Researcher: The target is a RapZ C-terminal domain-containing protein from Streptomyces: MASIRITSYGTGHNDAPTAPDPVVVDTTALRNPPDDPAVRARLTQLTGRHADVAAYVLATPGAHDLIDNARRSIEQRIEGGEQRIDVHVHCYGGRHRSVAIAELLAVDLSVLDDYVHIHHRHIDQPILPARTTA

The starting nanobody, numbered sequentially along the chain, is: QVQLVESGGALVQPGGSLRLSCAASGFTSSYYAMRWYRQAPGKEREWVAGIIVINGYLSYEDSVEGRFTISRDDARNTVYLQMNSLKPEDTAVYYCTKVEIDIEEGVAKTYWGQGTQVTVSS

Computed backbone of the complex, before any changes:
């Protein structure tokens, strides 16, 4: 039985979590609600815990591959005998993409005997200005 | 309170088909997954198939992919496992599970059904 500790965060807050050898999941390439005029007004005010934000982010081609790759890395560490695995999931703002992917990964990783903890480091921080132009 | 009730387990011939059902009550979160596990006598429980309910993403263990199909019926809060081309090694107790995040504790929680027996033999 392993303890898996998933932390989401936003690199734009200059407050990254620390651990000696984390699994790093970079979600910055996934679709970002503040950058999309079609959904910006509604989805920006929600977080990645909301189903509509999660569905939007997951519609990015390759989003499930990102989750699958992270899961395989974690499973390999468990098979190798690691008892604590730190997983750091990030985007720029830490409210949408990284939160959604962290939640989905946590649900995907919940195997019989593993403890999965999740913490959203910047979910309550201010919404940062959009980094991408249309 | 989350409750899961499996049904549909039976004795079936090799090459046959069977459809398992898992009726779920109580949605406590927008994020959850439904999964099927199985446990053969003297073996550890193993994951078989899963669905992330929010977007319908499906996943399968390699040995059942192409033979088993997981699906759901939102109107009935029911998840199904269609099992085709059954083999004796598919003999097991099949468990339905629901996984969701407990927001206050920040922990993934898994709820288990009681299981339904599938036996594949001549």
């Amino acid at each position: 039985m392993a303890s898996i500790r998933i932390t989401s965060y936003g690199t734009g807050h200059n407050d990254a979590p620390t651990a000696p050898d984390p699994v790093v999941v970079d979600t910055t390439a996934l679709r970002n609600p503040p950058d999309d005029p079609a959904v910006r007004a509604r989805l920006t005010q929600l977080t990645g815990r909301h189903a509509d934000v999660a569905a939007y982010v997951l519609a990015t081609p390759g989003a499930h591959d990102l989750i699958d790759n992270a899961r395989r890395s974690i499973e390999q560490r468990i098979e190798g005998g690691e008892q604590r695995i730190d997983v750091h999931v990030h985007c720029y703002g830490g409210r949408h993409r990284s939160v959604a992917i962290a939640e989905l990964l946590a649900v995907d990783l919940s195997v019989l005997d593993d403890y999965v903890h999740i913490h959203h480091r910047h979910i309550d921080q201010p919404i940062l200005p959009a980094r991408t132009t249309a | 309170q989350v409750q899961l009730v499996e049904s549909g387990g039976a004795l079936v011939q090799p090459g046959g088909s069977l459809r398992l059902s898992c009726a779920a009550s109580g949605f406590t979160s927008s994020y959850y997954a439904m999964r099927w596990y199985r446990q053969a006598p003297g073996k550890e429980r193993e994951w078989v198939a899963g669905i992330i309910v929010i977007n319908g993403y499906l996943s399968y263990e390699d040995s059942v992919e192409g033979r088993f199909t997981i699906s759901r019926d939102d109107a009935r809060n029911t998840v199904y496992l269609q099992m085709n081309s059954l083999k004796p090694e598919d003999t097991a107790v099949y468990y339905c599970t629901k996984v969701e995040i407990d927001i206050e504790e920040g922990v993934a929680k898994t709820y288990w059904g009681q299981g339904t027996q599938v036996t594949v033999s001549s």

Modeller: All structures and binding outcomes here are computational estimates, and none has been measured.

Researcher: What does p.Ile52Val do in the binder's CDR2?

Modeller: Predicted binding is about the same, so the parent sequence stays. Both side chains only graze target Leu104, which suggests that isoleucine's extra carbon contributes little.

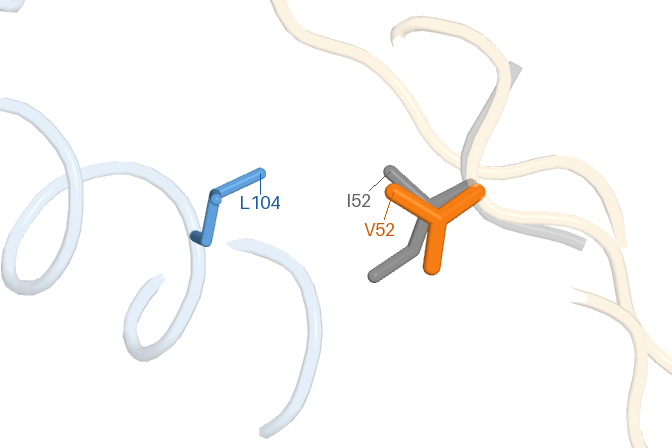
The p.Ile52Val site beside target Leu104, with the old side chain gray, the new one orange and target residues blue. These views use one predicted model apiece and draw its polar contacts as dashes; the text counts only contacts that most of the models share.

Researcher: And p.Gly106Glu, in CDR3?

Modeller: This mutant is predicted to bind more tightly and becomes the parent sequence. Glutamate keeps glycine's backbone hydrogen bond to target Ile118, and its side chain lies against target His117 and His119, hydrogen bonding to the latter. A carboxylate plausibly suits these histidines on the target's strand. Binder Tyr31 also gains contact with target Ala100, and binder Ile101 with target Ile118.

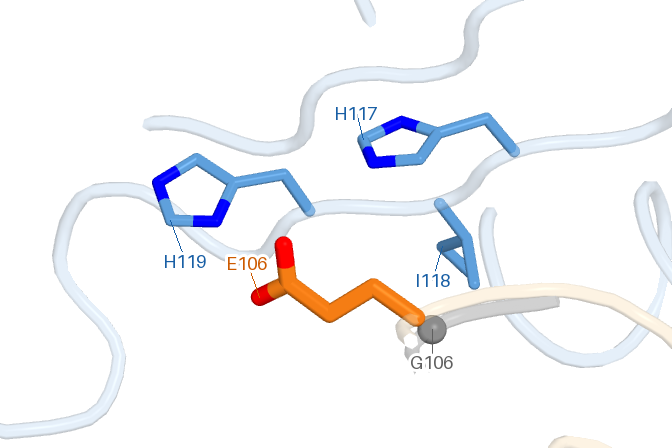
The p.Gly106Glu site with target His117, Ile118 and His119.

Researcher: What about p.Ala33Glu in CDR1?

Modeller: It is predicted to bind far more weakly and is dropped. Alanine just brushes target Val107, so a larger, charged group may fit poorly there, but the mutant has no reliably modelled position to confirm that.

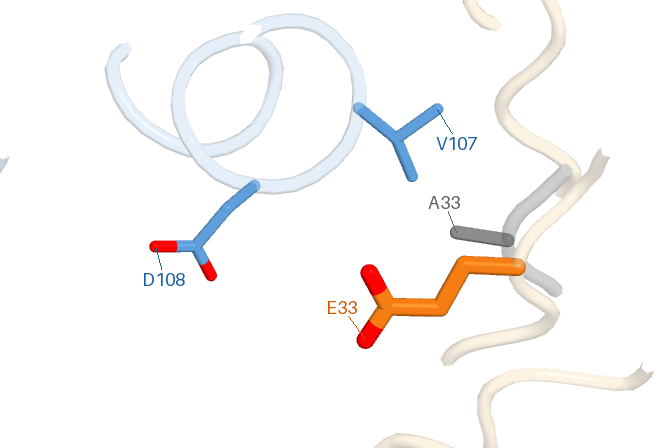
The p.Ala33Glu site with target Val107 and Asp108.

Researcher: Suppose CDR3 takes p.Glu106Gly with p.Val107Ile.

Modeller: The pair is predicted to bind more weakly, so neither stays. Glycine loses glutamate's histidine contacts, while binder Ile107 touches target His117 but loses valine's contact with target Tyr115. The earlier glycine-to-glutamate gain suggests that the reversal explains at least part of this.

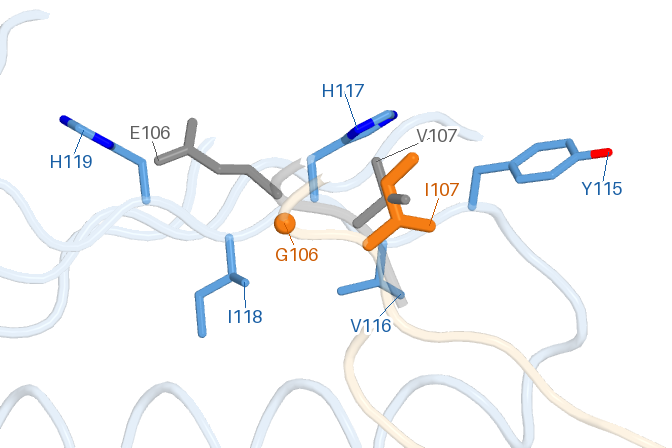
The p.Glu106Gly and p.Val107Ile sites along target Tyr115 to His119.

Researcher: How does p.Ile103Tyr fare in the same loop?

Modeller: Predicted binding hardly changes, and isoleucine stays. Tyrosine still meets target Arg49 and adds a hydrogen bond to target Glu103. Elsewhere, a contact with target Leu112 appears while others with target Ala100 and Val111 disappear, so gains and losses may cancel.

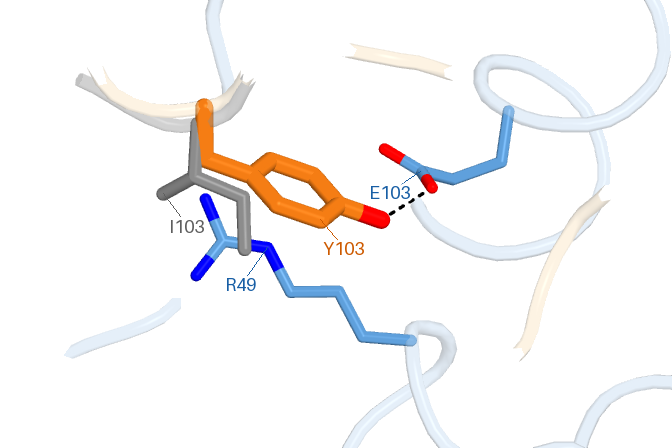
The p.Ile103Tyr site with target Arg49 and Glu103.

Researcher: What happens with p.Glu106Tyr?

Modeller: The nanobody is predicted to bind more weakly, so glutamate remains. The backbone bond to target Ile118 survives, but the ring replaces none of the contacts with target His117 and His119. Bulk alone seems insufficient here.

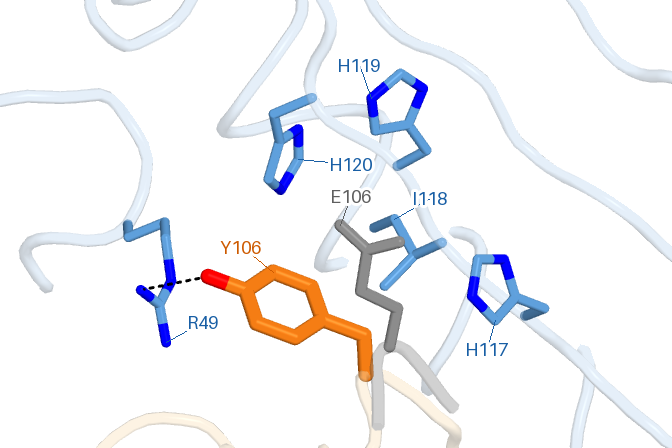
The p.Glu106Tyr site with target Arg49 and His117 to His120.

Researcher: And p.Ser30Glu in CDR1, together with p.Glu106Thr?

Modeller: This combination is predicted to bind more weakly and is set aside. Binder residue 30 still touches target Ala51. Threonine keeps the backbone bond but appears too short to engage the target histidines, although neither mutation's effect is isolated.

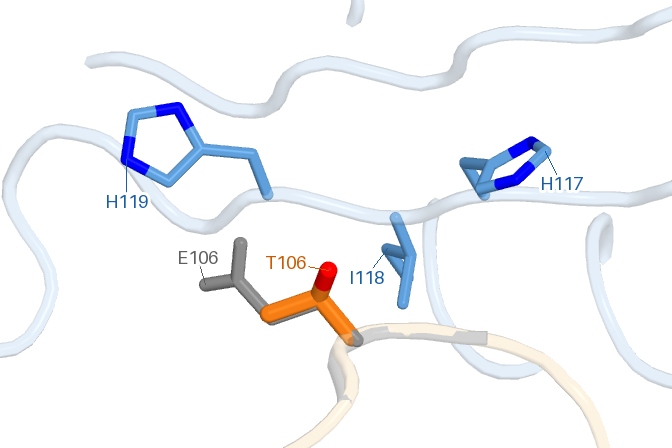
The p.Glu106Thr site with target His117, Ile118 and His119.

Researcher: What of p.Glu106Asn with p.Ala108Glu, both in CDR3?

Modeller: Far weaker binding is predicted, and the parent sequence stands. The original residues bond backbone to backbone with target Ile118 and Val116, respectively. The mutations might disturb that pairing, but the mutant's placement is too uncertain to tell.

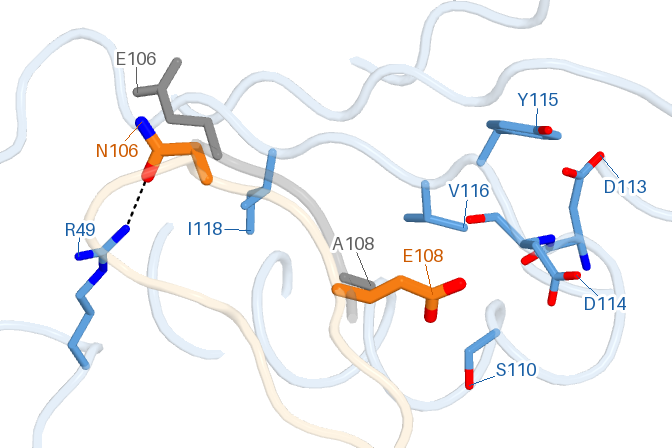
The p.Glu106Asn and p.Ala108Glu sites with target residues including Tyr115, Val116 and Ile118.

Researcher: What does p.Tyr31Leu do in CDR1?

Modeller: It is predicted to bind about as tightly, and tyrosine stays. Tyrosine hydrogen bonds to the backbone of target Gly48 and nestles among target Arg49, Ala54, Ala100, Glu103 and Leu104. Leucine makes no consistent contact, so the contacts do not explain this tolerance.

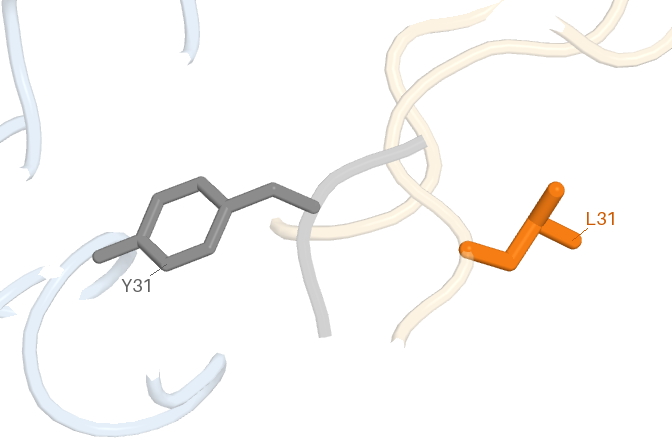
The p.Tyr31Leu site, with the old binder laid onto the new pose and no target residue near enough to draw.

Researcher: And next door, p.Tyr32Leu?

Modeller: Predicted binding is again similar, so it is not adopted. Leucine rests against target Val107, which tyrosine only skims, but binder Tyr31 loses its hold on target Gly48 and Arg49. That may offset the added hydrophobic contact.

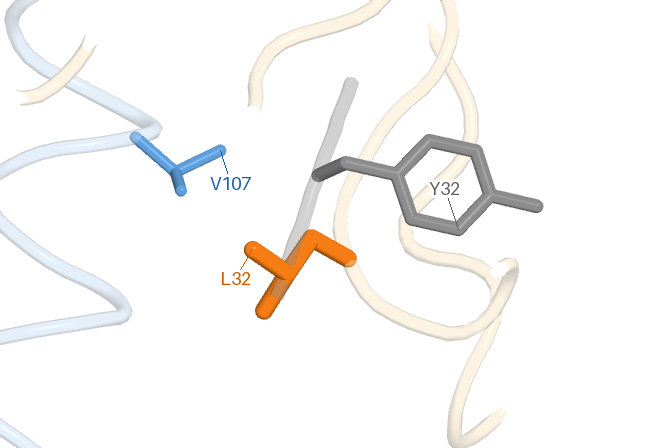
The p.Tyr32Leu site with target Val107.

Researcher: How about p.Ser30Glu with p.Arg35Asn, both in CDR1?

Modeller: This mutant is predicted to bind far more weakly and is discarded. Binder Arg35 hydrogen bonds to target Ser110 and the backbone of target Val107, and touches target Val111. The mutant sits differently, with asparagine bonding to target Asp52 and binder residue 30 leaving target Ala51. Losing arginine's reach may matter, but that mutation is not isolated.

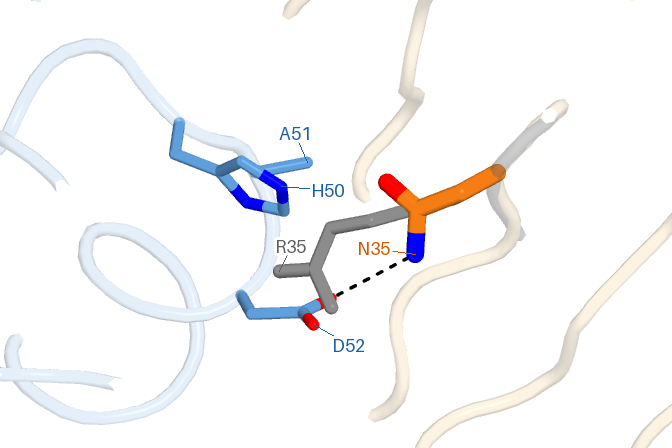
The p.Arg35Asn site with target His50, Ala51 and Asp52, with the old binder laid onto the new pose.

Researcher: What does p.Ser30Ile give?

Modeller: It gives a mutant predicted to bind more tightly, which becomes the parent sequence. Serine touches only target Ala51, whereas isoleucine also reaches target His50. The larger, nonpolar side chain probably covers this junction of loop and helix better.

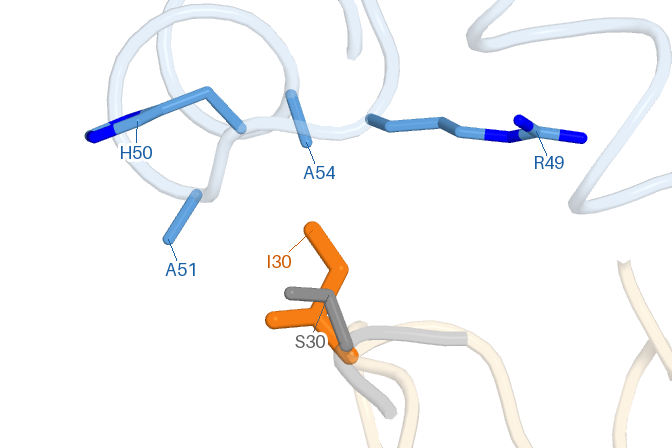
The p.Ser30Ile site with target Arg49, His50, Ala51 and Ala54.

Researcher: And p.Tyr31Asn on that background?

Modeller: The nanobody is predicted to bind far more weakly, so tyrosine is kept. Asparagine hydrogen bonds to target Glu103 but loses the bond to target Gly48 and the ring's contacts with target Ala54, Ala100 and Leu104. Since leucine loses these without penalty in the earlier parent sequence, lost contacts cannot be the whole explanation. A small polar group may be especially ill suited to this largely nonpolar patch.

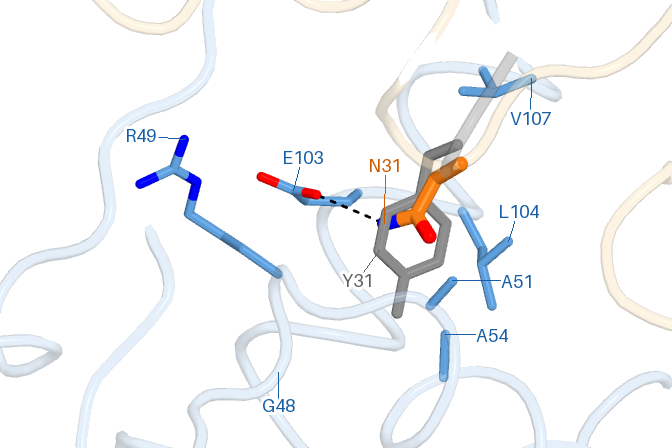
The p.Tyr31Asn site with target residues including Gly48, Ala54, Glu103 and Leu104.

Researcher: What about p.Val107Gly in the binder's CDR3?

Modeller: Weaker binding is predicted, and valine remains. It lies against target Tyr115 and His117, whereas glycine merely grazes target Val116 and Ile118. Removing the side chain probably costs packing and may loosen the paired backbone.

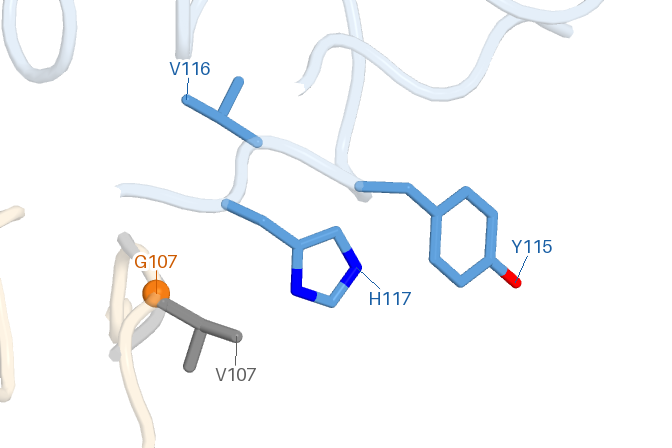
The p.Val107Gly site with target Tyr115, Val116 and His117.

Researcher: Suppose that loop carries p.Ile101Ala and p.Val107Asn.

Modeller: With both, it is predicted to bind more weakly, and neither is kept. Binder Ile101 spans target Glu103, Val107 and Ile118, while alanine reaches only the last. Asparagine loses valine's snug fit against target Tyr115 and His117. Either loss of nonpolar surface could contribute.

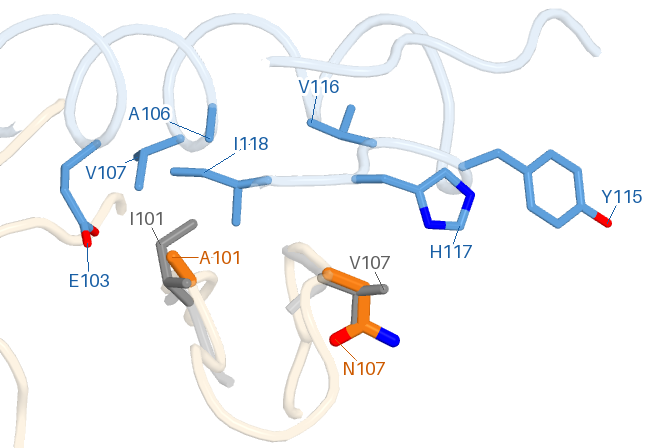
The p.Ile101Ala and p.Val107Asn sites with target residues including Glu103, Val107 and Tyr115 to Ile118.

Researcher: How do p.Tyr31Met and p.Tyr32Ile fare together?

Modeller: The mutant is predicted to bind far more weakly, so both tyrosines stay. Neither replacement holds a stable contact, leaving binder Tyr31's broad footprint unreplaced. Binder Arg35 also loses hydrogen bonds to target Asp108 and Ser110. New contacts elsewhere apparently fail to compensate, and the two mutations' effects cannot be separated.

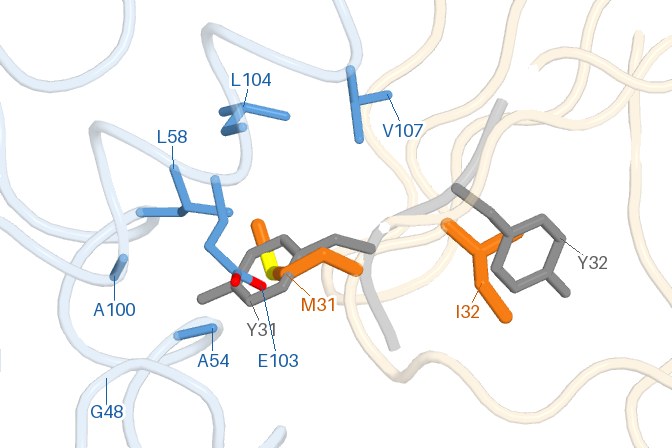
The p.Tyr31Met and p.Tyr32Ile sites with target residues including Gly48, Ala54, Leu104 and Val107.

Researcher: And p.Ala108His in CDR3?

Modeller: Predicted binding is much weaker, and alanine is retained. Histidine touches target Tyr115, but the backbone hydrogen bond to target Val116 is gone, as is binder Arg35's bond to the backbone of target Asp108. A bulky side chain may keep the strands from pairing closely.

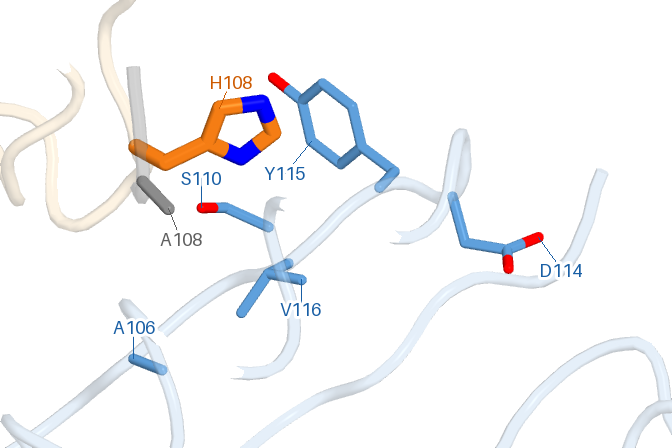
The p.Ala108His site with target residues including Ser110, Tyr115 and Val116.

Researcher: What about p.Ile52Val with p.Asn55Ile in CDR2?

Modeller: This mutant is predicted to bind more tightly, and both mutations enter the parent sequence. Binder residue 52 touches target Asp108 either way. Binder Ile55 keeps asparagine's contact with target His64 and adds target Leu58 and Leu104, a hydrophobic patch on the helices. Since p.Ile52Val alone is neutral in the starting sequence, Ile55 is the likelier contributor. Contacts also shift elsewhere, including a new hydrogen bond from binder framework Tyr37 to the backbone of target Leu112.

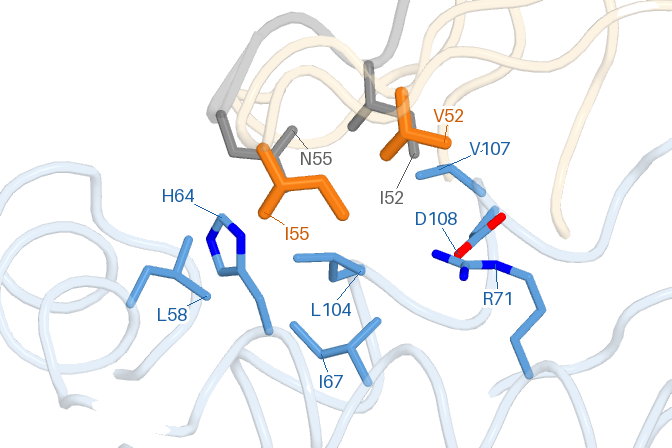
The p.Asn55Ile and p.Ile52Val sites with target residues including Leu58, His64, Leu104 and Asp108.

Researcher: Which design is best overall?

Modeller: The one carrying p.Ser30Ile, p.Ile52Val, p.Asn55Ile and p.Gly106Glu, which has a confidently modelled interface and is predicted to bind far more tightly than the start: QVQLVESGGALVQPGGSLRLSCAASGFTSIYYAMRWYRQAPGKEREWVAGIVVIIGYLSYEDSVEGRFTISRDDARNTVYLQMNSLKPEDTAVYYCTKVEIDIEEEVAKTYWGQGTQVTVSS

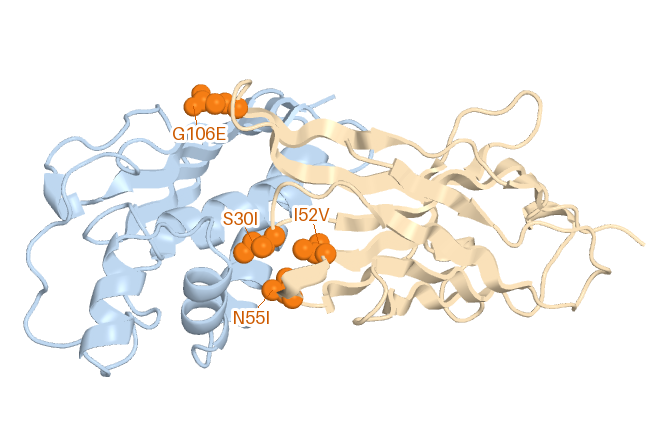
The whole final complex, with the target pale blue, the binder pale orange and side chains that differ from the start as orange spheres.

Researcher: What does this target want from a binder?

Modeller: The predictions favor a CDR3 whose backbone pairs with target Val116 and Ile118. Along it, they favor binder Glu106 for the target histidines, valine at 107 against target Tyr115 and a small alanine at 108, with hydrophobic Ile101 bridging the target's helix and strand. Isoleucine suits binder position 30, beside target Ala51, and probably position 55, against target Leu58 and Leu104. Binder Tyr31 and Arg35 appear worth keeping, for broad packing and backbone hydrogen bonds respectively, although leucine is tolerated at 31.

In the binder, the predictions disfavor glutamate at 33, asparagine at 31, histidine at 108, glycine at 107 and replacing Glu106. An added contact, as with binder Tyr103 or Leu32, need not improve predicted binding when others are lost.